Q: The target is large ribosomal subunit protein uL6 from the Parcubacteria group, possibly just one domain of it, and the binder is a 69-residue minibinder.

Target: MSRIGKQPVIIPPDVDVEIKETFVIVKGTKGEISVAIPKLVKITKQDNAITVQVENPENHLERSLWGTIQRLLGNAITGVTNGFTKKLLISGVGYRAQMKDKTLVLEVGFTHPLEFAPQEGVTVTVEGTNIILVSGIDKQRVGALASRIRAAKKPEPYKGKGIAYEGEKIQRKAGKQAAGATK

Starting binder: MTKEEAAELLEQFISIAKENGKSEDFAERLVDEFSEFAEDDANAKTALKYFKKYLKTGDESILEDFKNQ

The two are predicted to dock like this:
Amino acid sequence: MSRIGKQPVIIPPDVDVEIKETFVIVKGTKGEISVAIPKLVKITKQDNAITVQVENPENHLERSLWGTIQRLLGNAITGVTNGFTKKLLISGVGYRAQMKDKTLVLEVGFTHPLEFAPQEGVTVTVEGTNIILVSGIDKQRVGALASRIRAAKKPEPYKGKGIAYEGEKIQRKAGKQAAGATK
Amino acid sequence: MTKEEAAELLEQFISIAKENGKSEDFAERLVDEFSEFAEDDANAKTALKYFKKYLKTGDESILEDFKNQ
Repeated sequence: MSRIGKQPVIIPPDVDVEIKETFVIVKGTKGEISVAIPKLVKITKQDNAITVQVENPENHLERSLWGTIQRLLGNAITGVTNGFTKKLLISGVGYRAQMKDKTLVLEVGFTHPLEFAPQEGVTVTVEGTNIILVSGIDKQRVGALASRIRAAKKPEPYKGKGIAYEGEKIQRKAGKQAAGATK
Repeated sequence: MTKEEAAELLEQFISIAKENGKSEDFAERLVDEFSEFAEDDANAKTALKYFKKYLKTGDESILEDFKNQ
């Protein structure tokens, strides 16, 4: 936390940045996003970089705002150039996902399939029957939808059945005193 | 941070939300990114909790409620 915010935010050549009085507009090949700027934070643009400044970087509040705004600007640049993607994996016999037009349909052990209607600014695709990709330019929207999908059937601790993020550690129960035991 | 600093944080976030419009996405992005900086700070966490109440209700009295808690 202590060193966040000191580095300039680099503006790629395919990104256009407009600094307004209380917000910054970030435009790229995939769209545009606005980032609001707190009164304690000053933004300057010089050549191909954005500098985020606060009056007293040793002050805990100002240091926190400094780091927060720098991350929001970096996320905005990433979002409008490359986009954000969350990958979800379905595990379990008979569990699967499919797309029905733009609606995600999950078969994860309930009497009726679960449906996730399309959300503006976020694209959902399915690979095979068990890989769900959530993509968009807004990191928060992508994360929020991916979180909702995972919450529909969280991984259970015994067999790991359910929906998990790629690379997510699933805490498994192997029985009593599993630590240090050969099983 | 002190309670007084956390009250200023809360006031700054409310001011941003009022001035930069009614976009829920902007306010949610701010909360999400700041939450990582506030994780180990009880006053900051409480201020974020009050800000989330503001986002749901629009009730500006939550700033005074935070100061009096």

How does the design sit?

A: All structures and outcomes here are computed predictions, with nothing measured in a lab. The binder's first helix lies against target T22, P38, L40, L61 and L65. Its second helix rests F34 and F37 on the target helix around T68, and forms salt bridges with target R71, D138, K139 and R141.

Q: Binder R29, in the second helix, pairs with target D138, touches I33 and Q140, and hydrogen-bonds to the S34 backbone. What does R29->Q do?

A: The variant ranks lower, and the model cannot place it with confidence. Glutamine is shorter and uncharged, so losing the salt bridge may contribute. The starting design remains the parent sequence, on which the next substitution is made.

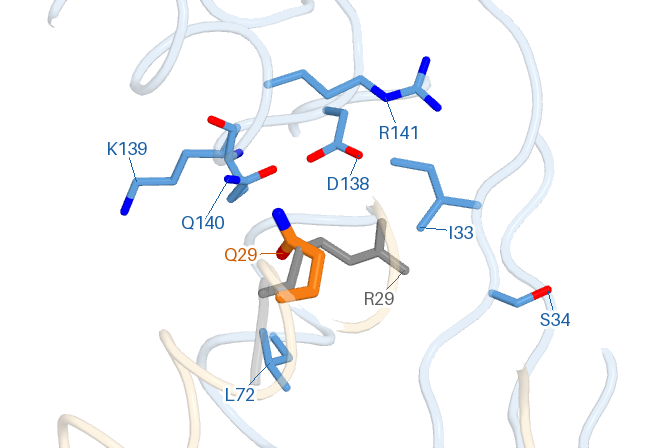
R29->Q laid onto the earlier pose near target S34 and D138, with the old side chain gray, the new one orange and target residues blue. Dashes in these pictures mark polar contacts in a single prediction; some don't hold up in repeat predictions, and the text doesn't count them.

Q: What about M1->F with F37->L? Binder M1 grazes target H60 and L61, while F37 lies against G67, T68 and R71.

A: Predicted binding is reduced, and no reliable pose emerges. Leucine may cover the target helix less well than a flat ring, but either substitution could be responsible.

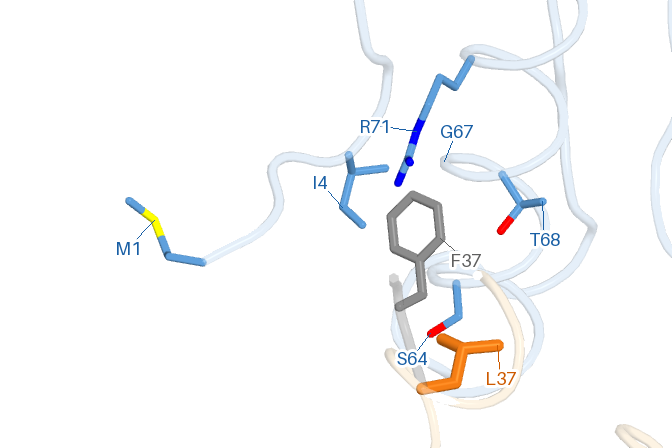
F37->L near target G67, T68 and R71.

Q: Binder E33 forms salt bridges with target R71 and K139, touches L72 and hydrogen-bonds to N75. How does E33->Q fare?

A: It outperforms the parent sequence in silico and replaces it. The binder shifts, and Q33 sits against target V35, A36 and L72, hydrogen-bonding to the A36 backbone. An amide can donate a hydrogen bond and is easier to bury than a carboxylate, which probably suits this nonpolar spot. Binder E28 also gains a salt bridge with target R141, while F13 leaves target L65.

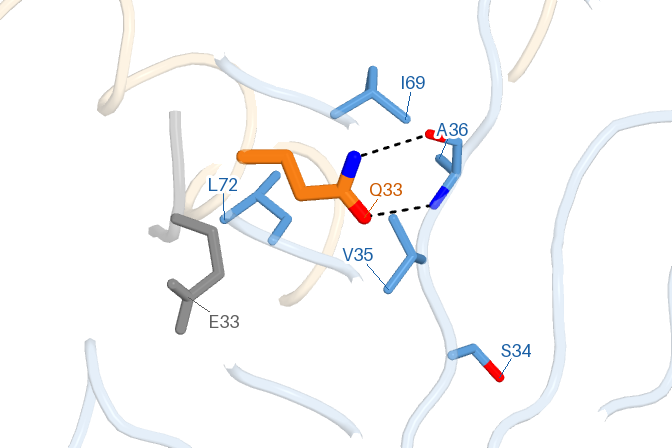
E33->Q near target V35, A36 and L72, with the old binder laid onto the new pose.

Q: Binder F37 now rests on target S64, L65 and T68. What happens with F37->L alone?

A: This variant is less likely to bind, by the model. L37 keeps target L65 and T68 but misses S64, and binder E8 and Q12 lose contacts with target L40. The smaller side chain seems to support this particular arrangement less well.

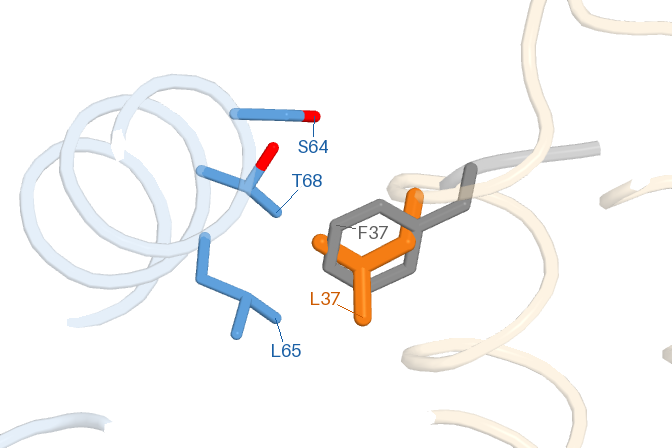
F37->L beside target S64, L65 and T68.

Q: Binder L9, in the first helix, touches target L61, and E36 lies on T68 and L72 while pairing with R71. What of L9->M with E36->Y?

A: The pair underperforms in silico. M9 only brushes target L61, and Y36 spreads over T68, R71, L72 and Q140 without the salt bridge. The ring's wider reach brings no net benefit, though the two effects cannot be separated.

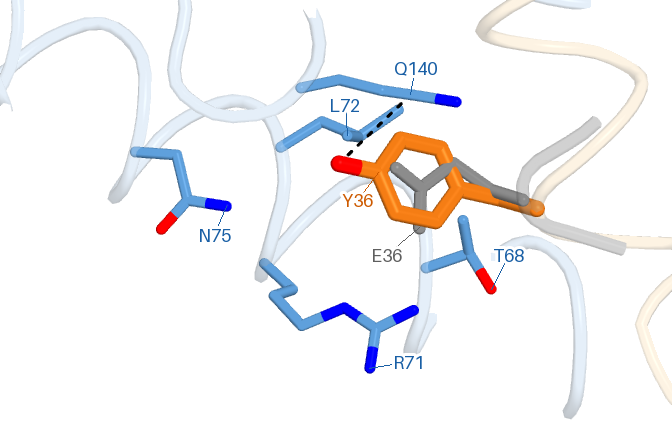
E36->Y among target T68, R71, L72 and Q140.

Q: And R29->A with F37->W? In this parent sequence, binder R29 only skims target S34 and R141, and F37 covers S64, L65 and T68.

A: The variant ranks far lower, with no dependable pose. Tryptophan may be too bulky against the target helix, and alanine removes most of a long side chain. Either could be the cause.

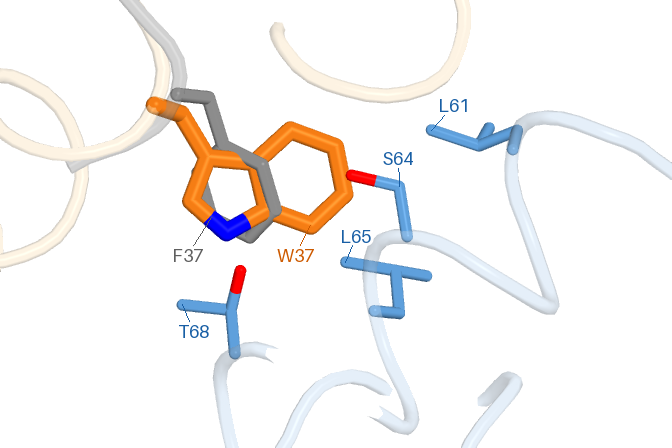
F37->W laid onto the earlier pose near target S64, L65 and T68.

Q: In the binder's first helix, E5 hydrogen-bonds to target H60 and touches L61, and E19 pairs with K39. How do E5->Y and E19->D work out?

A: Predicted binding is sharply reduced, and the binder's placement is uncertain. Tyrosine puts a large neutral ring where an acid sits, and the shorter aspartate may fall short of target K39.

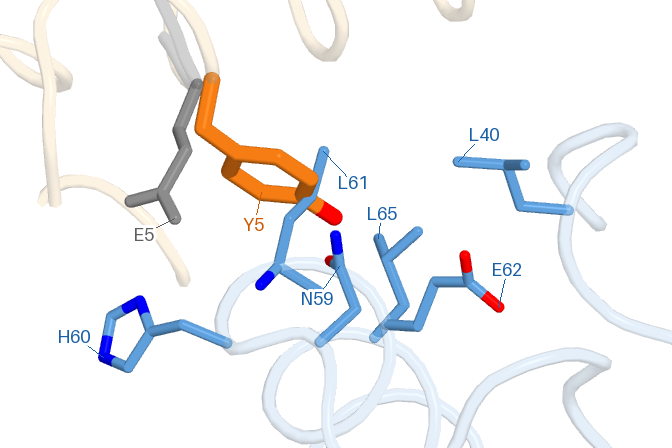
E5->Y laid onto the earlier pose near target H60 and L61.

Q: Suppose E5->S comes with D32->N. Binder E5 meets target H60 and L61, while D32 pairs with R141 and holds Q140 through packing and a backbone hydrogen bond.

A: That variant is much less likely to bind, by the model, which finds no convincing pose. Two negative charges disappear together, and the loss cannot be assigned to either.

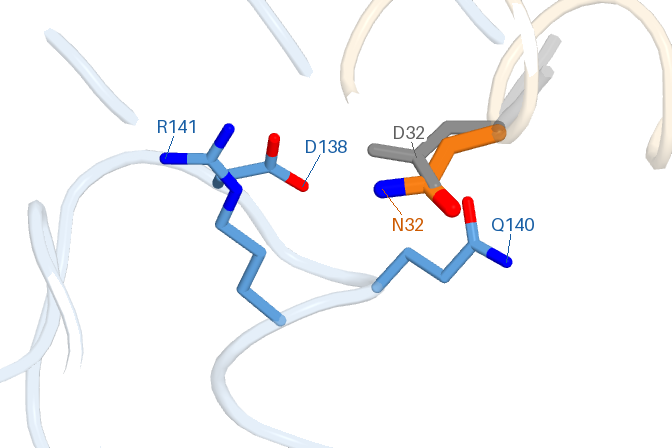
D32->N beside target D138, Q140 and R141.

Q: Binder N20, also in the first helix, hydrogen-bonds to target T22. What is the effect of N20->H?

A: It underperforms badly in silico, leaving no trustworthy pose. Histidine can form hydrogen bonds too, but its larger ring probably cannot reproduce asparagine's fit against this target loop.

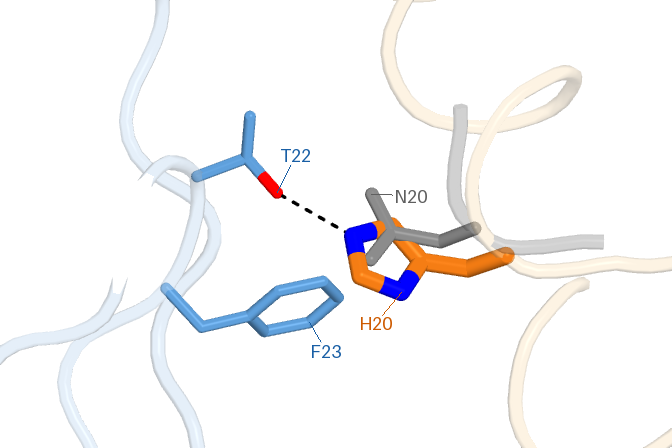
N20->H near target T22 and F23.

Q: What about R29->Q with Y54->F? Binder R29 lightly touches target S34 and R141, and Y54, in the third helix, has no lasting target contact.

A: They rank far lower, and the model settles on no clear pose. Such sparse contacts do not explain the drop, although R29->Q alone also lowers the starting design's rank.

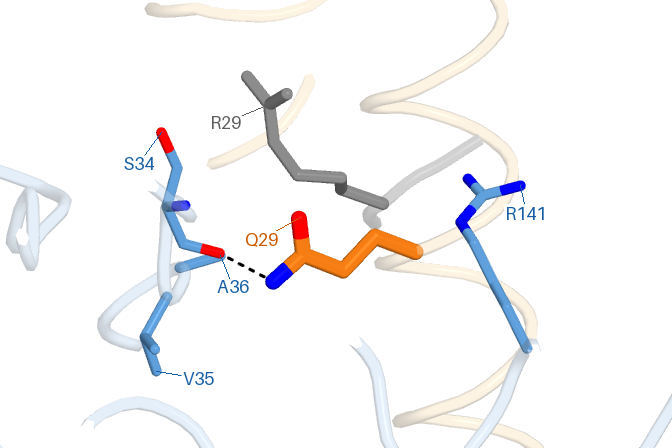
R29->Q near target S34 and R141.

Q: Binder L9 sits on target L61, and F37 on S64, L65 and T68. How does L9->M do with F37->S?

A: The variant is predicted to bind more weakly. M9 still touches target L61, but S37 offers only a backbone hydrogen bond to S64. Lost nonpolar cover over target L65 and T68 is a plausible reason, though methionine may share the cost.

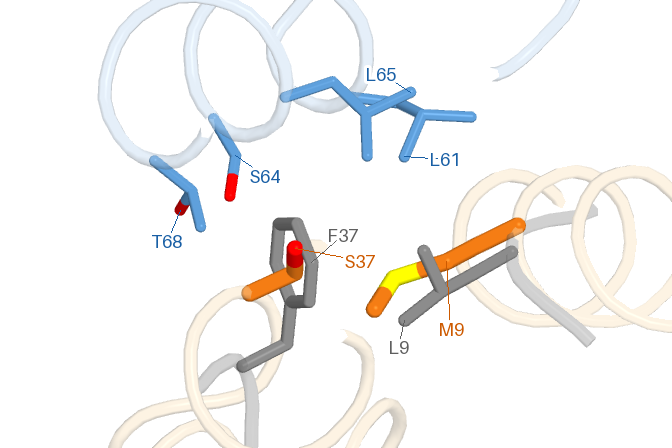
F37->S and L9->M near target L61, S64, L65 and T68.

Q: Take E5->D with F13->Y. Binder E5 contacts target H60 and L61, and F13, in the same helix, just reaches P38.

A: Predicted binding is greatly improved, and this becomes the parent sequence. D5 keeps target L61 but loses the H60 hydrogen bond, while Y13 settles against P38. Aromatic rings pack well on proline, so that contact may help, but neither substitution is tested alone.

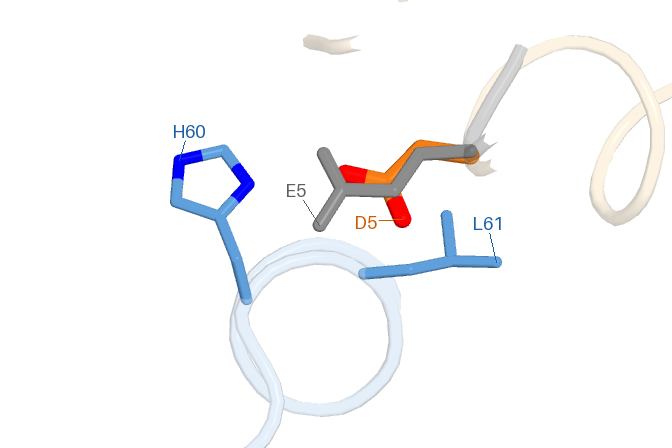
E5->D beside target H60 and L61.

Q: Binder L9 now grazes target L61 and L65, and R29 pairs with D138 while lying near the similarly charged R141. What do L9->D and R29->K do?

A: They underperform by a wide margin in silico, with no credible pose. Aspartate brings a charge beside two target leucines, which is likely costly. Lysine keeps arginine's charge but changes its reach and shape, so it may contribute too.

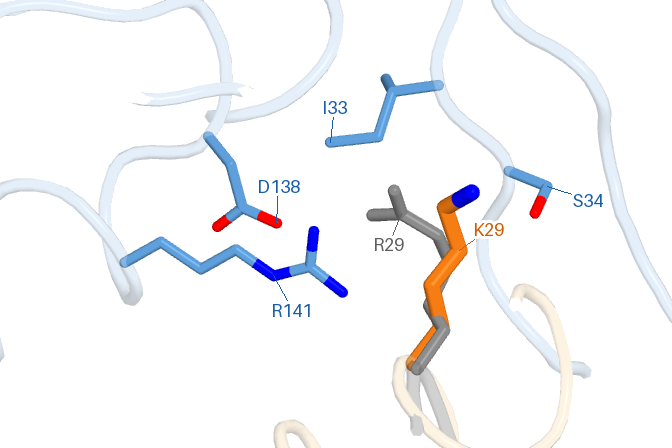
R29->K laid onto the earlier pose near target D138 and R141.

Q: And R29->I alone, replacing the binder arginine that sits by target D138 and R141?

A: It ranks far lower. The binder shifts, I29 lands on target R71, and binder N20 loses its contact with target F23. In this sequence, the salt bridge to target D138 may help hold the pose.

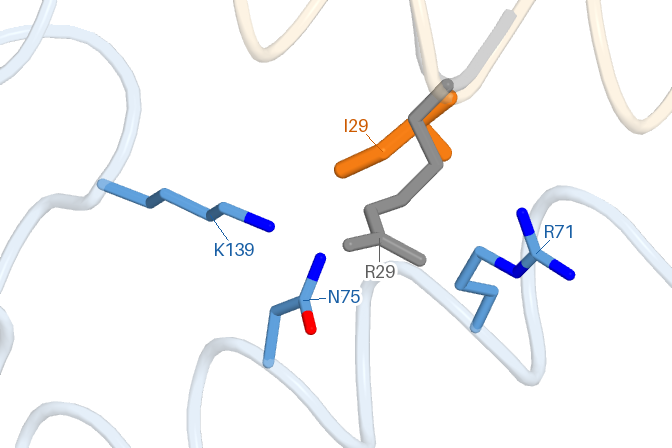
R29->I near target R71, N75 and K139, with the old binder laid onto the new pose.

Q: Binder D32 pairs with target R141 and makes a backbone hydrogen bond to Q140, but lies near the like charge of D138. What comes of D32->G?

A: Predicted binding is essentially unchanged, so the parent sequence stays. G32 keeps the hydrogen bond, which needs no side chain. Losing an attraction and a repulsion together may roughly cancel out.

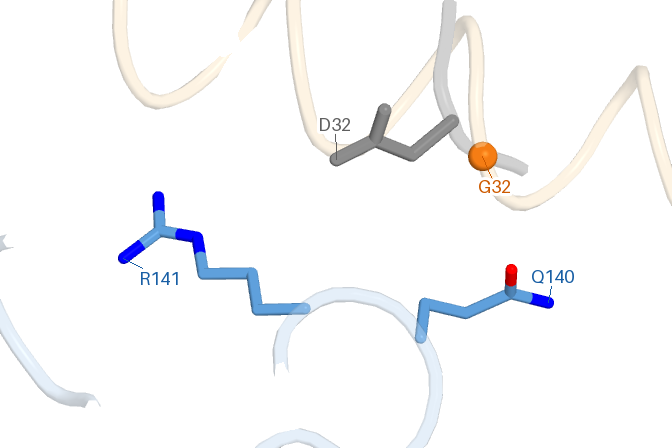
D32->G beside target Q140 and R141.

Q: What if R29->I is combined with D32->M? Both original binder residues lie by target D138 and R141, each attracted to one and repelled by the other.

A: The variant is predicted to bind more tightly and is the new parent sequence. I29 just brushes target S34, while M32 keeps the backbone hydrogen bond and lies along Q140 and R141. Since R29->I alone ranks far lower, D32->M makes the difference in this pairing. Perhaps removing only the arginine leaves binder D32 facing target D138 uncompensated, whereas methionine removes that repulsion and adds packing.

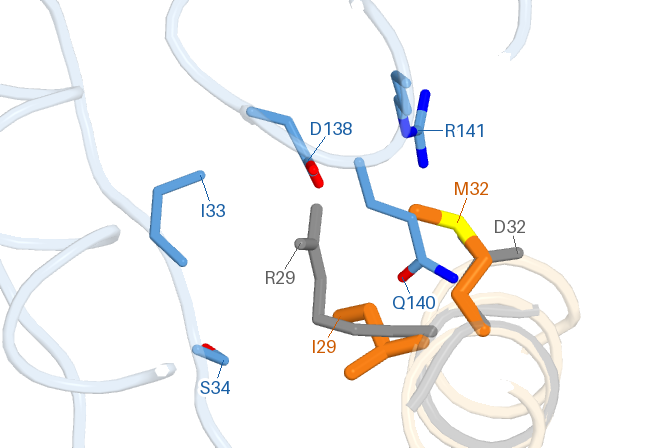
D32->M and R29->I near target S34, D138, Q140 and R141.

Q: Binder E36 touches target T68 and L72, pairs with R71 and hydrogen-bonds to Q140. How does E36->V compare?

A: It ranks about level, and the parent sequence is kept. V36 touches only target T68. The polar links it gives up apparently add little, perhaps because water competes for the same groups.

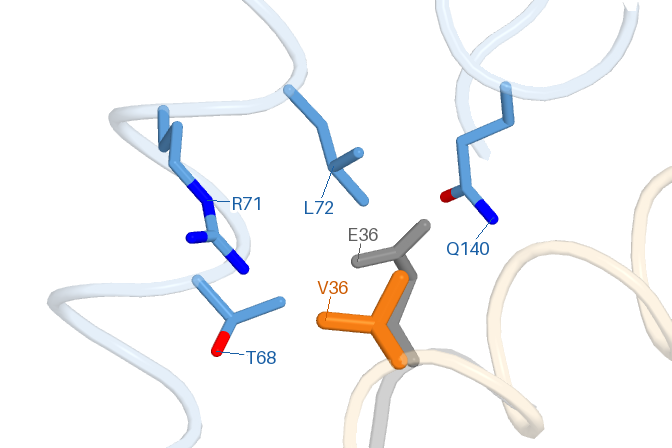
E36->V near target T68, R71, L72 and Q140.

Q: What about I14->M with F37->L? Binder I14, in the first helix, has no regular target contact, and F37 rests on target L65 and T68.

A: Predicted binding is about the same, and neither substitution is carried forward. M14 stays off the interface, and L37 holds both contacts. Leucine may suffice because phenylalanine no longer reaches target S64 in this parent sequence, though an effect of M14 cannot be excluded.

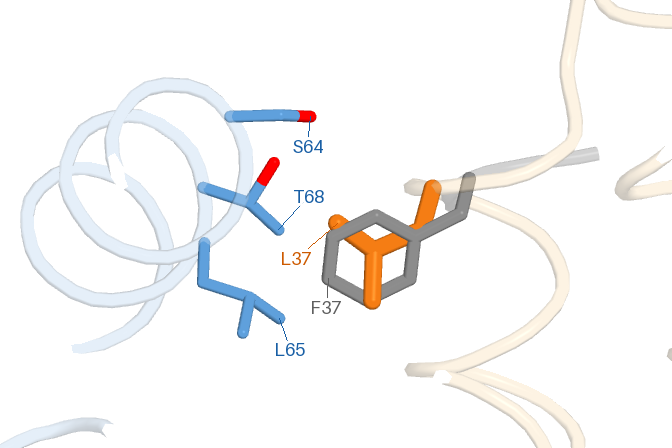
F37->L against target S64, L65 and T68.

Q: Which design ranks highest overall?

A: The one carrying E5->D, F13->Y, R29->I, D32->M and E33->Q. It far outperforms the starting design in silico, and its predicted interface is confident.

Final binder: MTKEDAAELLEQYISIAKENGKSEDFAEILVMQFSEFAEDDANAKTALKYFKKYLKTGDESILEDFKNQ

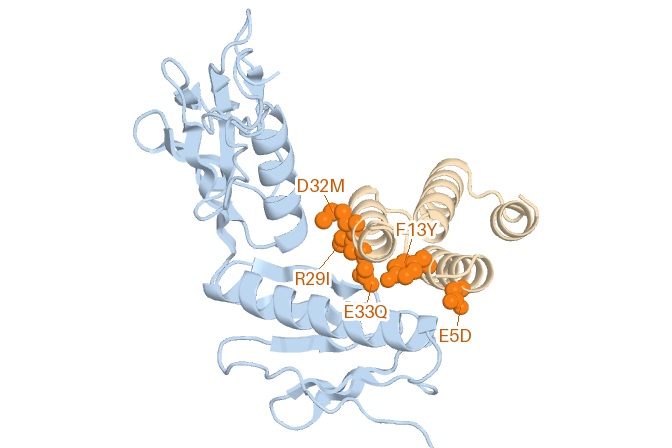
The final complex, with the target pale blue, the binder pale orange and side chains that differ from the start as orange spheres.

Q: What does this target want from a binder?

A: The predictions favor nonpolar cover with a few well-placed amides. In the binder's first helix, D5, E8 and L9 gather around target L61, Y13 lies on P38, and I16 on A36. Binder Q12 hydrogen-bonds to the backbone of target K39 and L40, and the compact N20 to T22.

In the second helix, they favor neutral Q33 at the target A36 backbone and a hydrophobic residue at binder position 37 over target L65 and T68, with phenylalanine the most consistent choice. Near target D138 and R141, the uncharged binder pair I29 and M32 is preferred, while binder E28 supplies a salt bridge to R141. Binder position 36 accepts valine as well as glutamate.

The predictions argue against histidine at binder position 20 and against replacing binder R29 while D32 remains. Aspartate at binder position 9 and serine or tryptophan at 37 also look unfavorable, though each appears only alongside another substitution.